# Minibinder variants against the head-to-tail stopper

The target is the head-to-tail stopper from unclassified Caudoviricetes.

Target sequence: MQYNEMQVGDKVEIADKRTVTISKIDAHANAYDQNGKVIMADGSHGPGSREFGLIERPIPELPTELGSIISVESDNPLEQDHEYVLVSAVLSSTRVWRGINNSNTWDVGYMRKVAVERGGFKVIR

Starting binder sequence: MSAVERFVEIQAKGLKRAVVLAAVERDGRVHAVFAQESEDREKVAIVVTIAKVEDLGRYDDANVIMNREEFREFVRRLRRAGREVGGEEQ

Co-folded model of the target and the binder:
């Protein structure tokens, strides 16, 4: 992964076999480890060059209250984001994400997986 | 596990009093039909769901909700359809 792709909460492997958790990203795009120390972006191509590997990214916490609305980024940049409401499945207590202006329904676990893969969601209500 | 089996598992996961009536894969999509009874057993939904085989956790769905009398009539008509529409002599 590139240095500028890091997000707060990521668990990242650094090429010298050090594993860190990103605690902060500042206004200059500097990343900080779990102890508040800056992680150097040194991109030198000589010995000691740093490479970053994403080990784990926290799954965003989706709302759990019925009637919550989220906006999910479309994987097609020509399409508008889609909005989903958390409802009960028909005649059931099982919860699903239902498209507000479409017939799409998303399994809750699947929505969490996709939100991680597509870089997020926005809570509307 | 087949795409049909995976889709049925997604559709039935966490659902109580549900029966799968049909599930087929056709042209890169899985279609499932199931009956979902309400907790008080006074209503039944017939639910149709459709998803692409590569994206089974995102599906289109539609349903019709019936009370007991309406569901009994639906079953009666479905039995008739099996004799008259679904083919010869079953």
């Amino acid at each position: 992964m590139q240095y500028n792709e890091m997000q707060v909460g990521d668990k990242v492997e650094i090429a010298d076999k050090r594993t860190v958790t990103i605690s902060k990203i500042d206004a200059h795009a500097n990343a900080y480890d779990q102890n508040g120390k800056v992680i150097m972006a040194d991109g030198s191509h000589g010995p000691g060059s740093r490479e970053f590997g994403l080990i784990e990214r926290p799954i965003p916490e989706l709302p759990t209250e019925l009637g919550s609305i989220i906006s999910v980024e479309s994987d097609n940049p020509l399409e508008q984001d889609h909005e989903y409401v958390l409802v009960s499945a028909v005649l059931s207590s099982t919860r699903v994400w239902r498209g507000i202006n479409n017939s799409n329904t998303w399994d809750v676990g699947y929505m969490r997986k996709v939100a991680v893969e597509r870089g997020g969601f926005k809570v509307i209500r | 596990m087949s795409a049909v089996e995976r889709f049925v598992e997604i559709q039935a996961k966490g659902l109580k009093r549900a029966v799968v009536l049909a599930a087929v894969e056709r042209d890169g999509r899985v279609h499932a039909v199931f009956a979902q009874e309400s907790e008080d057993r006074e209503k039944v939904a017939i639910v149709v769901t459709i998803a692409k085989v590569e994206d089974l956790g995102r599906y289109d769905d539609a349903n019709v909700i019936m009370n007991r009398e309406e569901f009994r009539e639906f079953v009666r008509r479905l039995r008739r359809a099996g004799r008259e529409v679904g083919g010869e002599e079953q």

All structures and binding changes described here are computational predictions, not measurements.

## Step 1: Y59Q and D61E

The Y59Q/D61E variant shows a loss in predicted affinity against the starting binder, which remains the running best. Both mutations sit on binder strand 4, where Y59 lies against target T105 and pairs with its backbone, while D61 forms a salt bridge with target R98 and a hydrogen bond with T105. The variant cannot be placed reliably on the target. Losing the aromatic ring may matter, but the two effects are not separated.

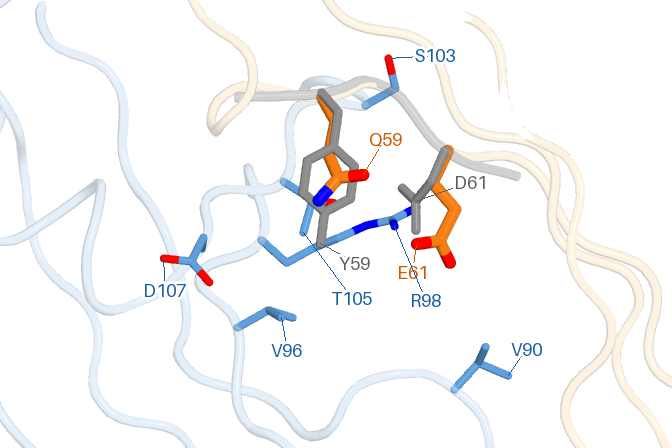
Y59Q and D61E laid onto the starting pose near target V90, R98 and T105, with old side chains gray, new ones orange and target residues blue. In every panel, a dashed line is a polar contact in that particular model; a bond that most other predictions lack is treated as absent in the text.

## Step 2: G14I and V44A

G14I with V44A is predicted to improve binding, and both are carried forward. In binder helix 1, G14 offers only a backbone hydrogen bond to target T94. Isoleucine keeps it, adds another to target S92 and rests against target V96. Binder position 44, on strand 3, only grazes target L91 as either residue.

Elsewhere, binder Q36 gains contact with target V90 and binder K43 with L91, while binder A45 leaves V90 and D61 loses its bond to target T105. Nonpolar cover for V96 is a plausible source of the gain, though G14I is not tested alone.

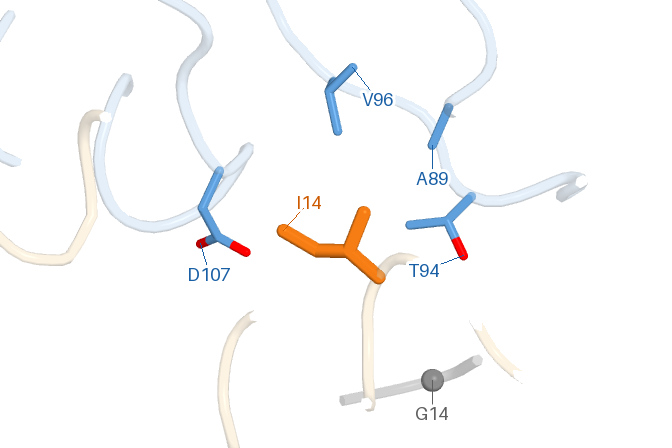
G14I, with the old binder laid onto the new pose, near target A89, T94, V96 and D107.

## Step 3: R58G and D61E

The short version for R58G with D61E: much better predicted binding. On binder strand 4, R58 lies against target N104 and W106, which glycine merely skims. D61 by now has only faint contact with target R98 and T105, and E61 has similarly faint contact with target V90.

Binder Y59 gains a backbone hydrogen bond to target N104, so removing the long arginine may let the strand settle against the target. The contacts do not fully explain so large a gain. Both mutations join the running best.

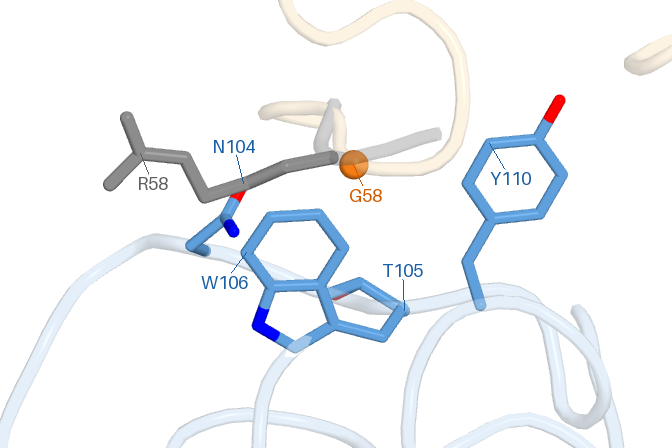
R58G beside target N104, T105, W106 and Y110.

## Step 4: G58L and N63F

The G58L/N63F variant is expected to bind far less strongly than the running best and is set aside. On binder strand 4, G58 sits lightly against target N104, T105 and W106, and N63 meets target V90. The variant has no dependable predicted arrangement. Both replacements add bulk, and either could crowd the strand away from its partner.

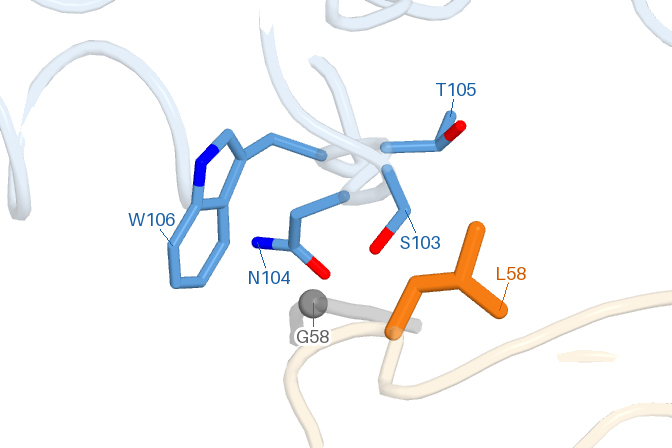
G58L laid onto the earlier pose, with target S103, N104, T105 and W106.

## Step 5: R17W and G58Y

For the R17W/G58Y variant, predicted binding is much weaker than that of the running best, so neither mutation is kept. Binder loop residue R17 hydrogen-bonds to the backbone of target L91, and G58 brushes the target from N104 to W106. The new contacts are uncertain. Tryptophan may fail to replace arginine's bond, and tyrosine returns bulk to a position that seems to favor little.

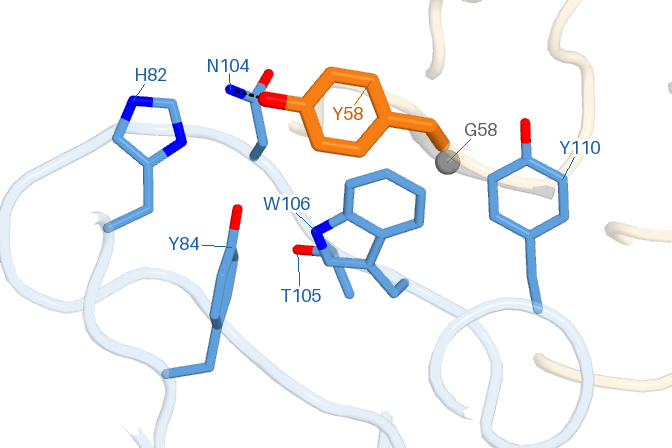
G58Y among target H82, Y84, N104, T105, W106 and Y110.

## Step 6: D55V and G57H

For binding to the target, D55V with G57H is predicted to be highly detrimental, and the running best stands. In the binder loop before strand 4, D55 leans on target W106 and G57 makes a backbone-to-backbone hydrogen bond with target D107. No trustworthy complex emerges for the variant. Glycine permits backbone angles that other residues resist, so an altered loop shape is one possible cause.

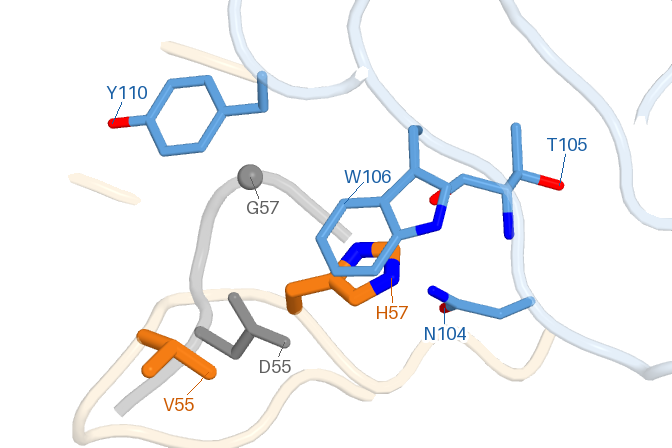
G57H and D55V laid onto the earlier pose, near target N104, T105, W106 and Y110.

## Step 7: K13A and E61N

The K13A/E61N variant shows a large loss in predicted affinity and is dropped. In the running best, K13 on helix 1 only brushes target T94, and E61 on strand 4 only brushes target V90. The variant's position on the target is unresolved. Both mutations remove a charge, but such light contacts do not explain the loss.

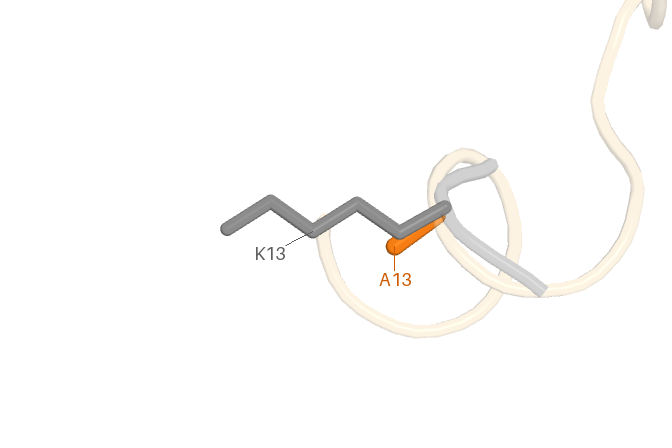
K13A laid onto the earlier pose, with no target residue close enough to draw.

## Step 8: E42K and Y59W

E42K with Y59W is predicted to improve binding, and the pair enters the running best. Binder loop position 42 has no stable target contact before or after. On strand 4, tryptophan keeps tyrosine's backbone pairing and side-chain contact with target T105 and extends over target V96, W106 and D107, although the bond to target N104 is no longer seen.

Binder I14 also reaches D107, while binder V47 leaves target V90. The broader ring system plausibly helps by covering more surface, but a contribution from the charge reversal at 42 cannot be excluded.

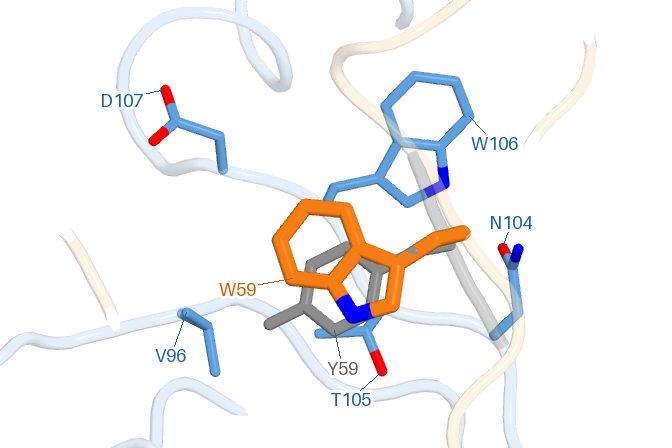
Y59W beside target V96, N104, T105, W106 and D107.

## Step 9: K43W and G57L

In short, K43W with G57L means much worse predicted binding, and neither is retained. K43, on binder strand 3, rests against target L91, a contact that suits the nonpolar stem of lysine. Binder G57 pairs with the backbone of target D107. With the variant's placement in doubt, crowding near L91 cannot be told apart from strain in the binder loop.

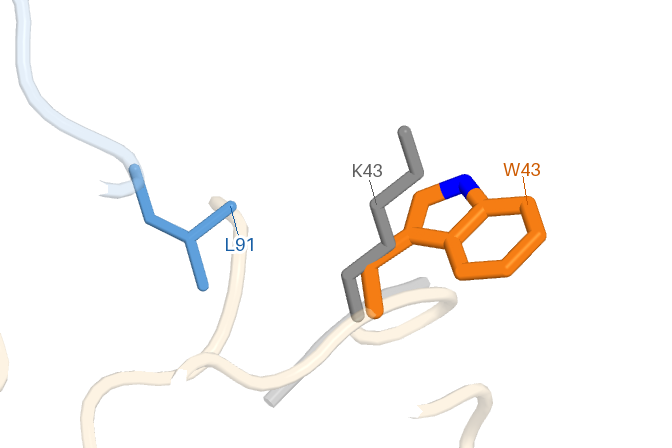
K43W laid onto the earlier pose, next to target L91.

## Step 10: D55L and W59N

The D55L/W59N variant is predicted to bind far less strongly, leaving the running best unchanged. Binder D55 touches target W106, and binder W59 spans target V96, T105, W106 and D107. The variant yields no reliable contacts to compare. Asparagine is too small to cover the same patch, which fits the loss with glutamine in step 1, though each comes with a second mutation.

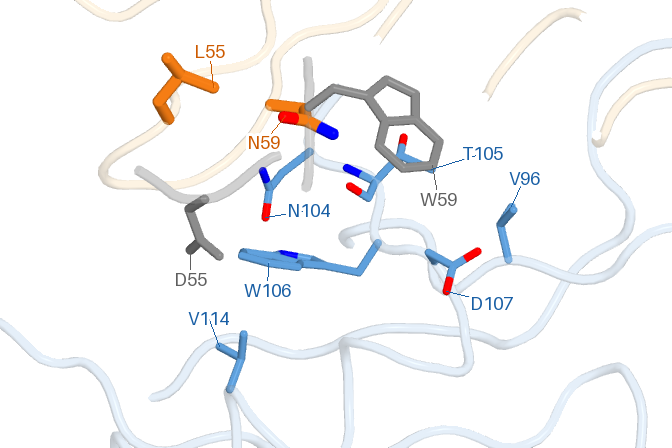
W59N and D55L laid onto the earlier pose, with target V96, T105, W106, D107 and V114.

## Step 11: D55Y and G57M

With D55Y and G57M, modelled binding is much weaker than that of the running best, and the pair is discarded. In the binder loop, Y55 keeps the contact with target W106, reaches target Y110 and hydrogen-bonds to target E117. M57 preserves the backbone bond to target D107 and lies against D107 and Y110.

However, binder I10 loses Y110, and binder I14 loses target V96 and D107, even as binder V47 regains target V90. The bulkier loop may make its new contacts at the expense of helix 1.

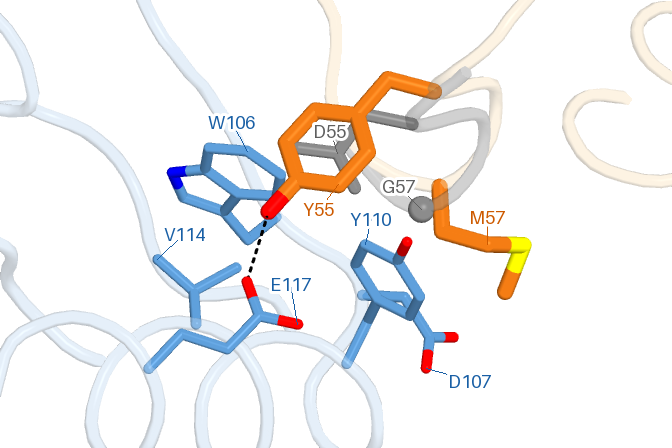
G57M and D55Y beside target W106, D107, Y110, V114 and E117.

## Step 12: S38T and E61D

S38T with E61D is expected to be very detrimental to binding and is not adopted. Binder loop residue S38 sits against target L91. In the current running best, E61 forms a salt bridge with target R98 and pairs with the backbone of target S103. No clear binding arrangement is found for the variant. Aspartate shortens the reach of the charge, yet it bridges to R98 in the starting design, so threonine's added methyl group may also matter.

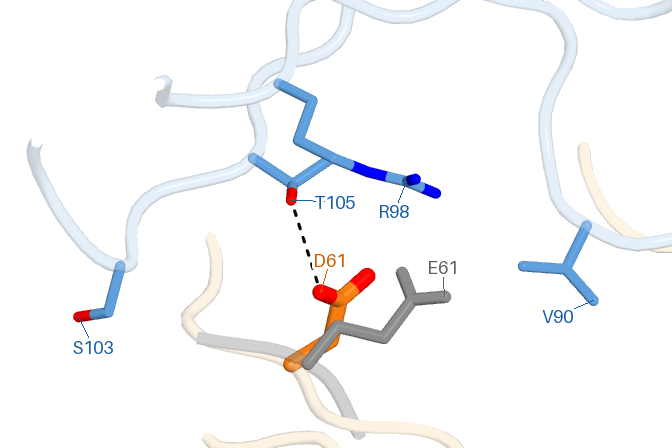
E61D near target V90, R98, S103 and T105.

## Step 13: K13R and L15I

The K13R/L15I variant brings a steep loss in predicted affinity, so the running best holds. On binder helix 1, R13 grazes target T94 as lysine does, and also target D107. L15 lightly touches target V90, L91 and S92, whereas I15 has no lasting contact.

Binder I14 loses its backbone bond to T94 and its contact with D107, and binder R17 loses its bond to the L91 backbone, although binder Q36 gains one there. These conservative mutations may shift the helix, perhaps because isoleucine branches close to the backbone.

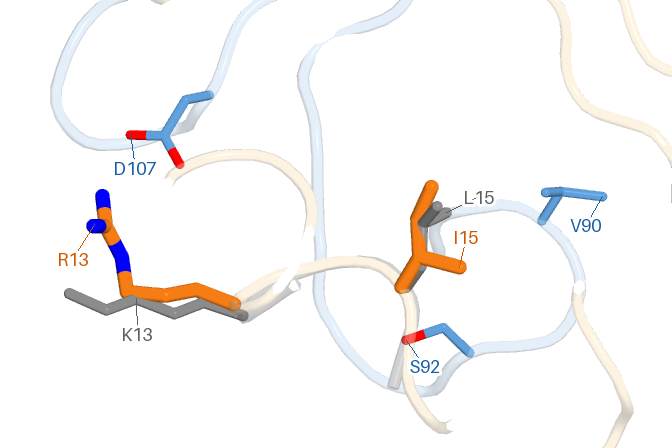
K13R and L15I with target V90, S92 and D107.

## Step 14: D60V and I65W

D60V with I65W is predicted to impair binding severely, and both are left behind. On binder strand 4, D60 hydrogen-bonds to target S103, and I65 nestles against target V90 and L91. The modelled complex is too uncertain to read. Valine has no side-chain group for hydrogen bonding, and tryptophan may be too large for the space isoleucine fills.

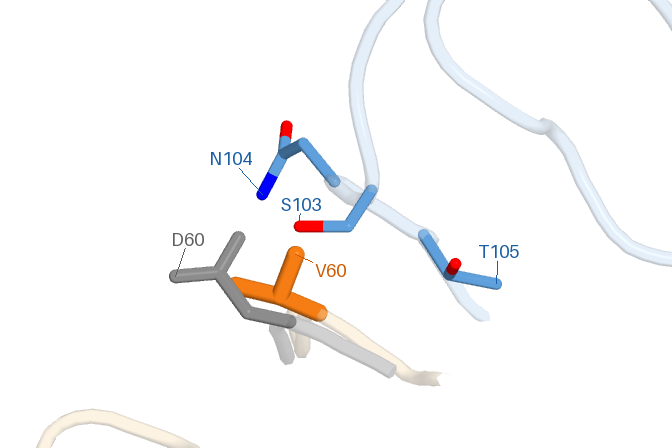
D60V laid onto the earlier pose, near target S103, N104 and T105.

## Step 15: E37F and G57I

The short version for E37F with G57I: far worse computed binding, with no change to the running best. E37, on binder strand 2, has only marginal contact with target L91, while binder G57 bonds to the backbone of target D107. The variant finds no convincing placement. Histidine, leucine, methionine and isoleucine at 57 all accompany large losses, suggesting a preference for glycine, although none is tested alone.

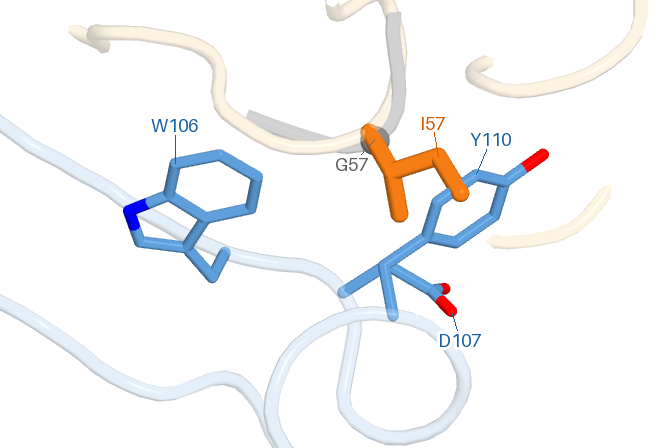
G57I laid onto the earlier pose, beside target W106, D107 and Y110.

## Step 16: A45R and E61D

The A45R/E61D variant is expected to bind much less strongly and is not carried forward. A45, on binder strand 3, lies against target L91, and binder E61 engages target R98 and S103. The replacements' contacts cannot be established. A long, charged arginine seems poorly suited to a close fit against leucine, but E61D also appears in the loss at step 12, so either could be responsible.

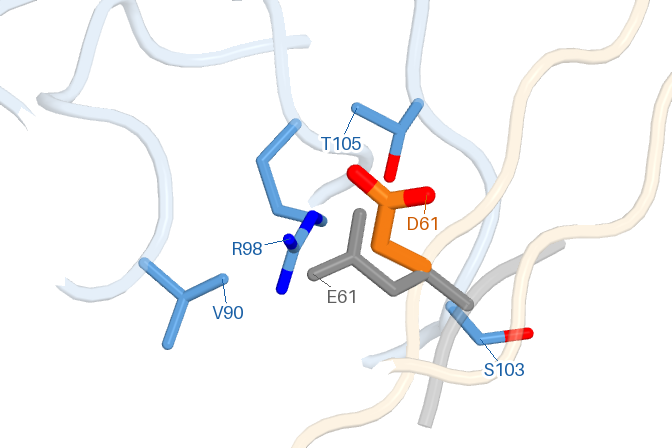
E61D laid onto the earlier pose, with target V90, R98, S103 and T105.

## Step 17: D55N and E61S

For the D55N/E61S variant, computed binding is about on par with that of the running best, which stays in place. Binder N55 meets target W106 as aspartate does, suggesting that this loop position does not need a charge. Binder S61 gives up the salt bridge to target R98 and the backbone bond to target S103, and only skims target T105, while binder D60 gains packing against S103. The salt bridge appears dispensable, at least in this pairing.

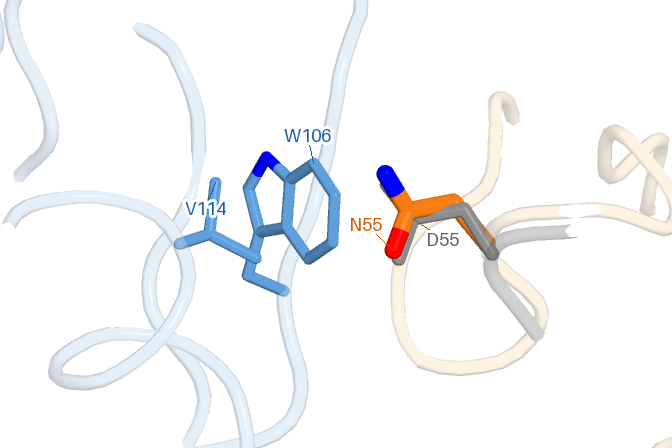
D55N beside target W106 and V114.

## Step 18: Q36E and E61S

For binding to the target, Q36E with E61S is predicted to be detrimental, and neither is kept. On binder strand 2, Q36 hydrogen-bonds to the backbone of target V90 and lies against target V90 and L91. E36 still touches L91 but bonds instead to the backbones of target L91 and S92. Binder S61 loses glutamate's links to target R98 and S103 and holds no steady contact.

Binder R17 loses its bond to L91, while binder L15 and V47 gain contact with V90 and binder K16 with S92. Since E61S is tolerated in step 17, the new charge beside this largely nonpolar target loop is the likelier cause, though D55N could have compensated there.

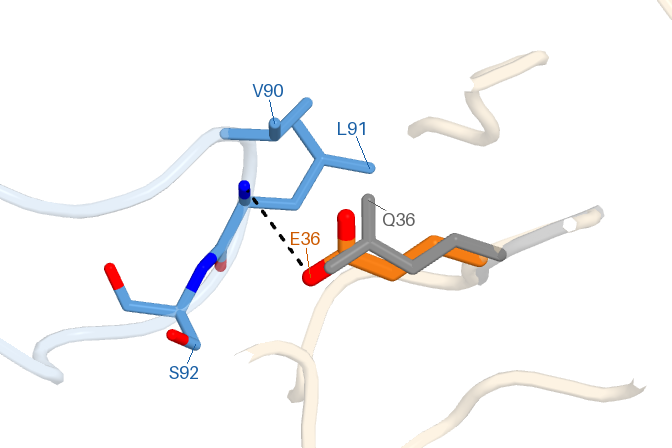
Q36E beside target V90, L91 and S92.

## The design with G14I, E42K, V44A, R58G, Y59W and D61E

The best design overall is the one from step 8, which carries the mutations of steps 2, 3 and 8. It is predicted to bind far better than the start, with a confidently modelled interface.

Final binder sequence: MSAVERFVEIQAKILKRAVVLAAVERDGRVHAVFAQESEDRKKAAIVVTIAKVEDLGGWDEANVIMNREEFREFVRRLRRAGREVGGEEQ

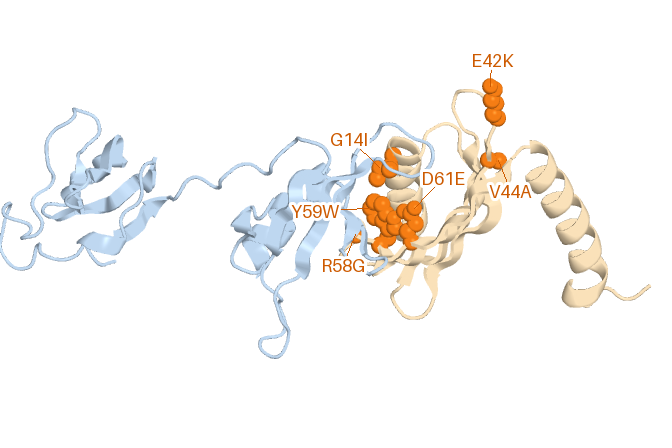
The whole final complex, with the target pale blue, the binder pale orange and side chains that differ from the start as orange spheres.

## What the predictions favor for this target

The predictions favor a binder that pairs its backbone with target S103, T105 and D107, here through binder E61, W59 and G57. Along this stretch they prefer glycine at 57 and 58 and a large aromatic at 59, with D60 supplying a hydrogen bond to target S103. Binder position 55 suits a small polar residue, aspartate or asparagine, against target W106. Glutamate at 61 reaches target R98, but serine does about as well when paired with D55N.

They also favor closely fitting cover for the target's nonpolar residues. Binder I14 joins W59 over target V96, and binder I10 meets target Y110. Target V90 and L91 are surrounded by binder Q36, S38, K43, A45, N63 and I65, while binder R17, Q36 and I14 provide hydrogen bonds to the same target loop.

Because all mutations come in pairs, preferences at single positions remain inferences. On that basis, the predictions argue against bulk at binder positions 57 and 58, hydrophobic or aromatic residues at 55, smaller polar residues at 59, and exchanging E61 for aspartate or asparagine. They also disfavor added bulk or charge around target V90 and L91, and new contacts that cost helix 1 its hold on the target.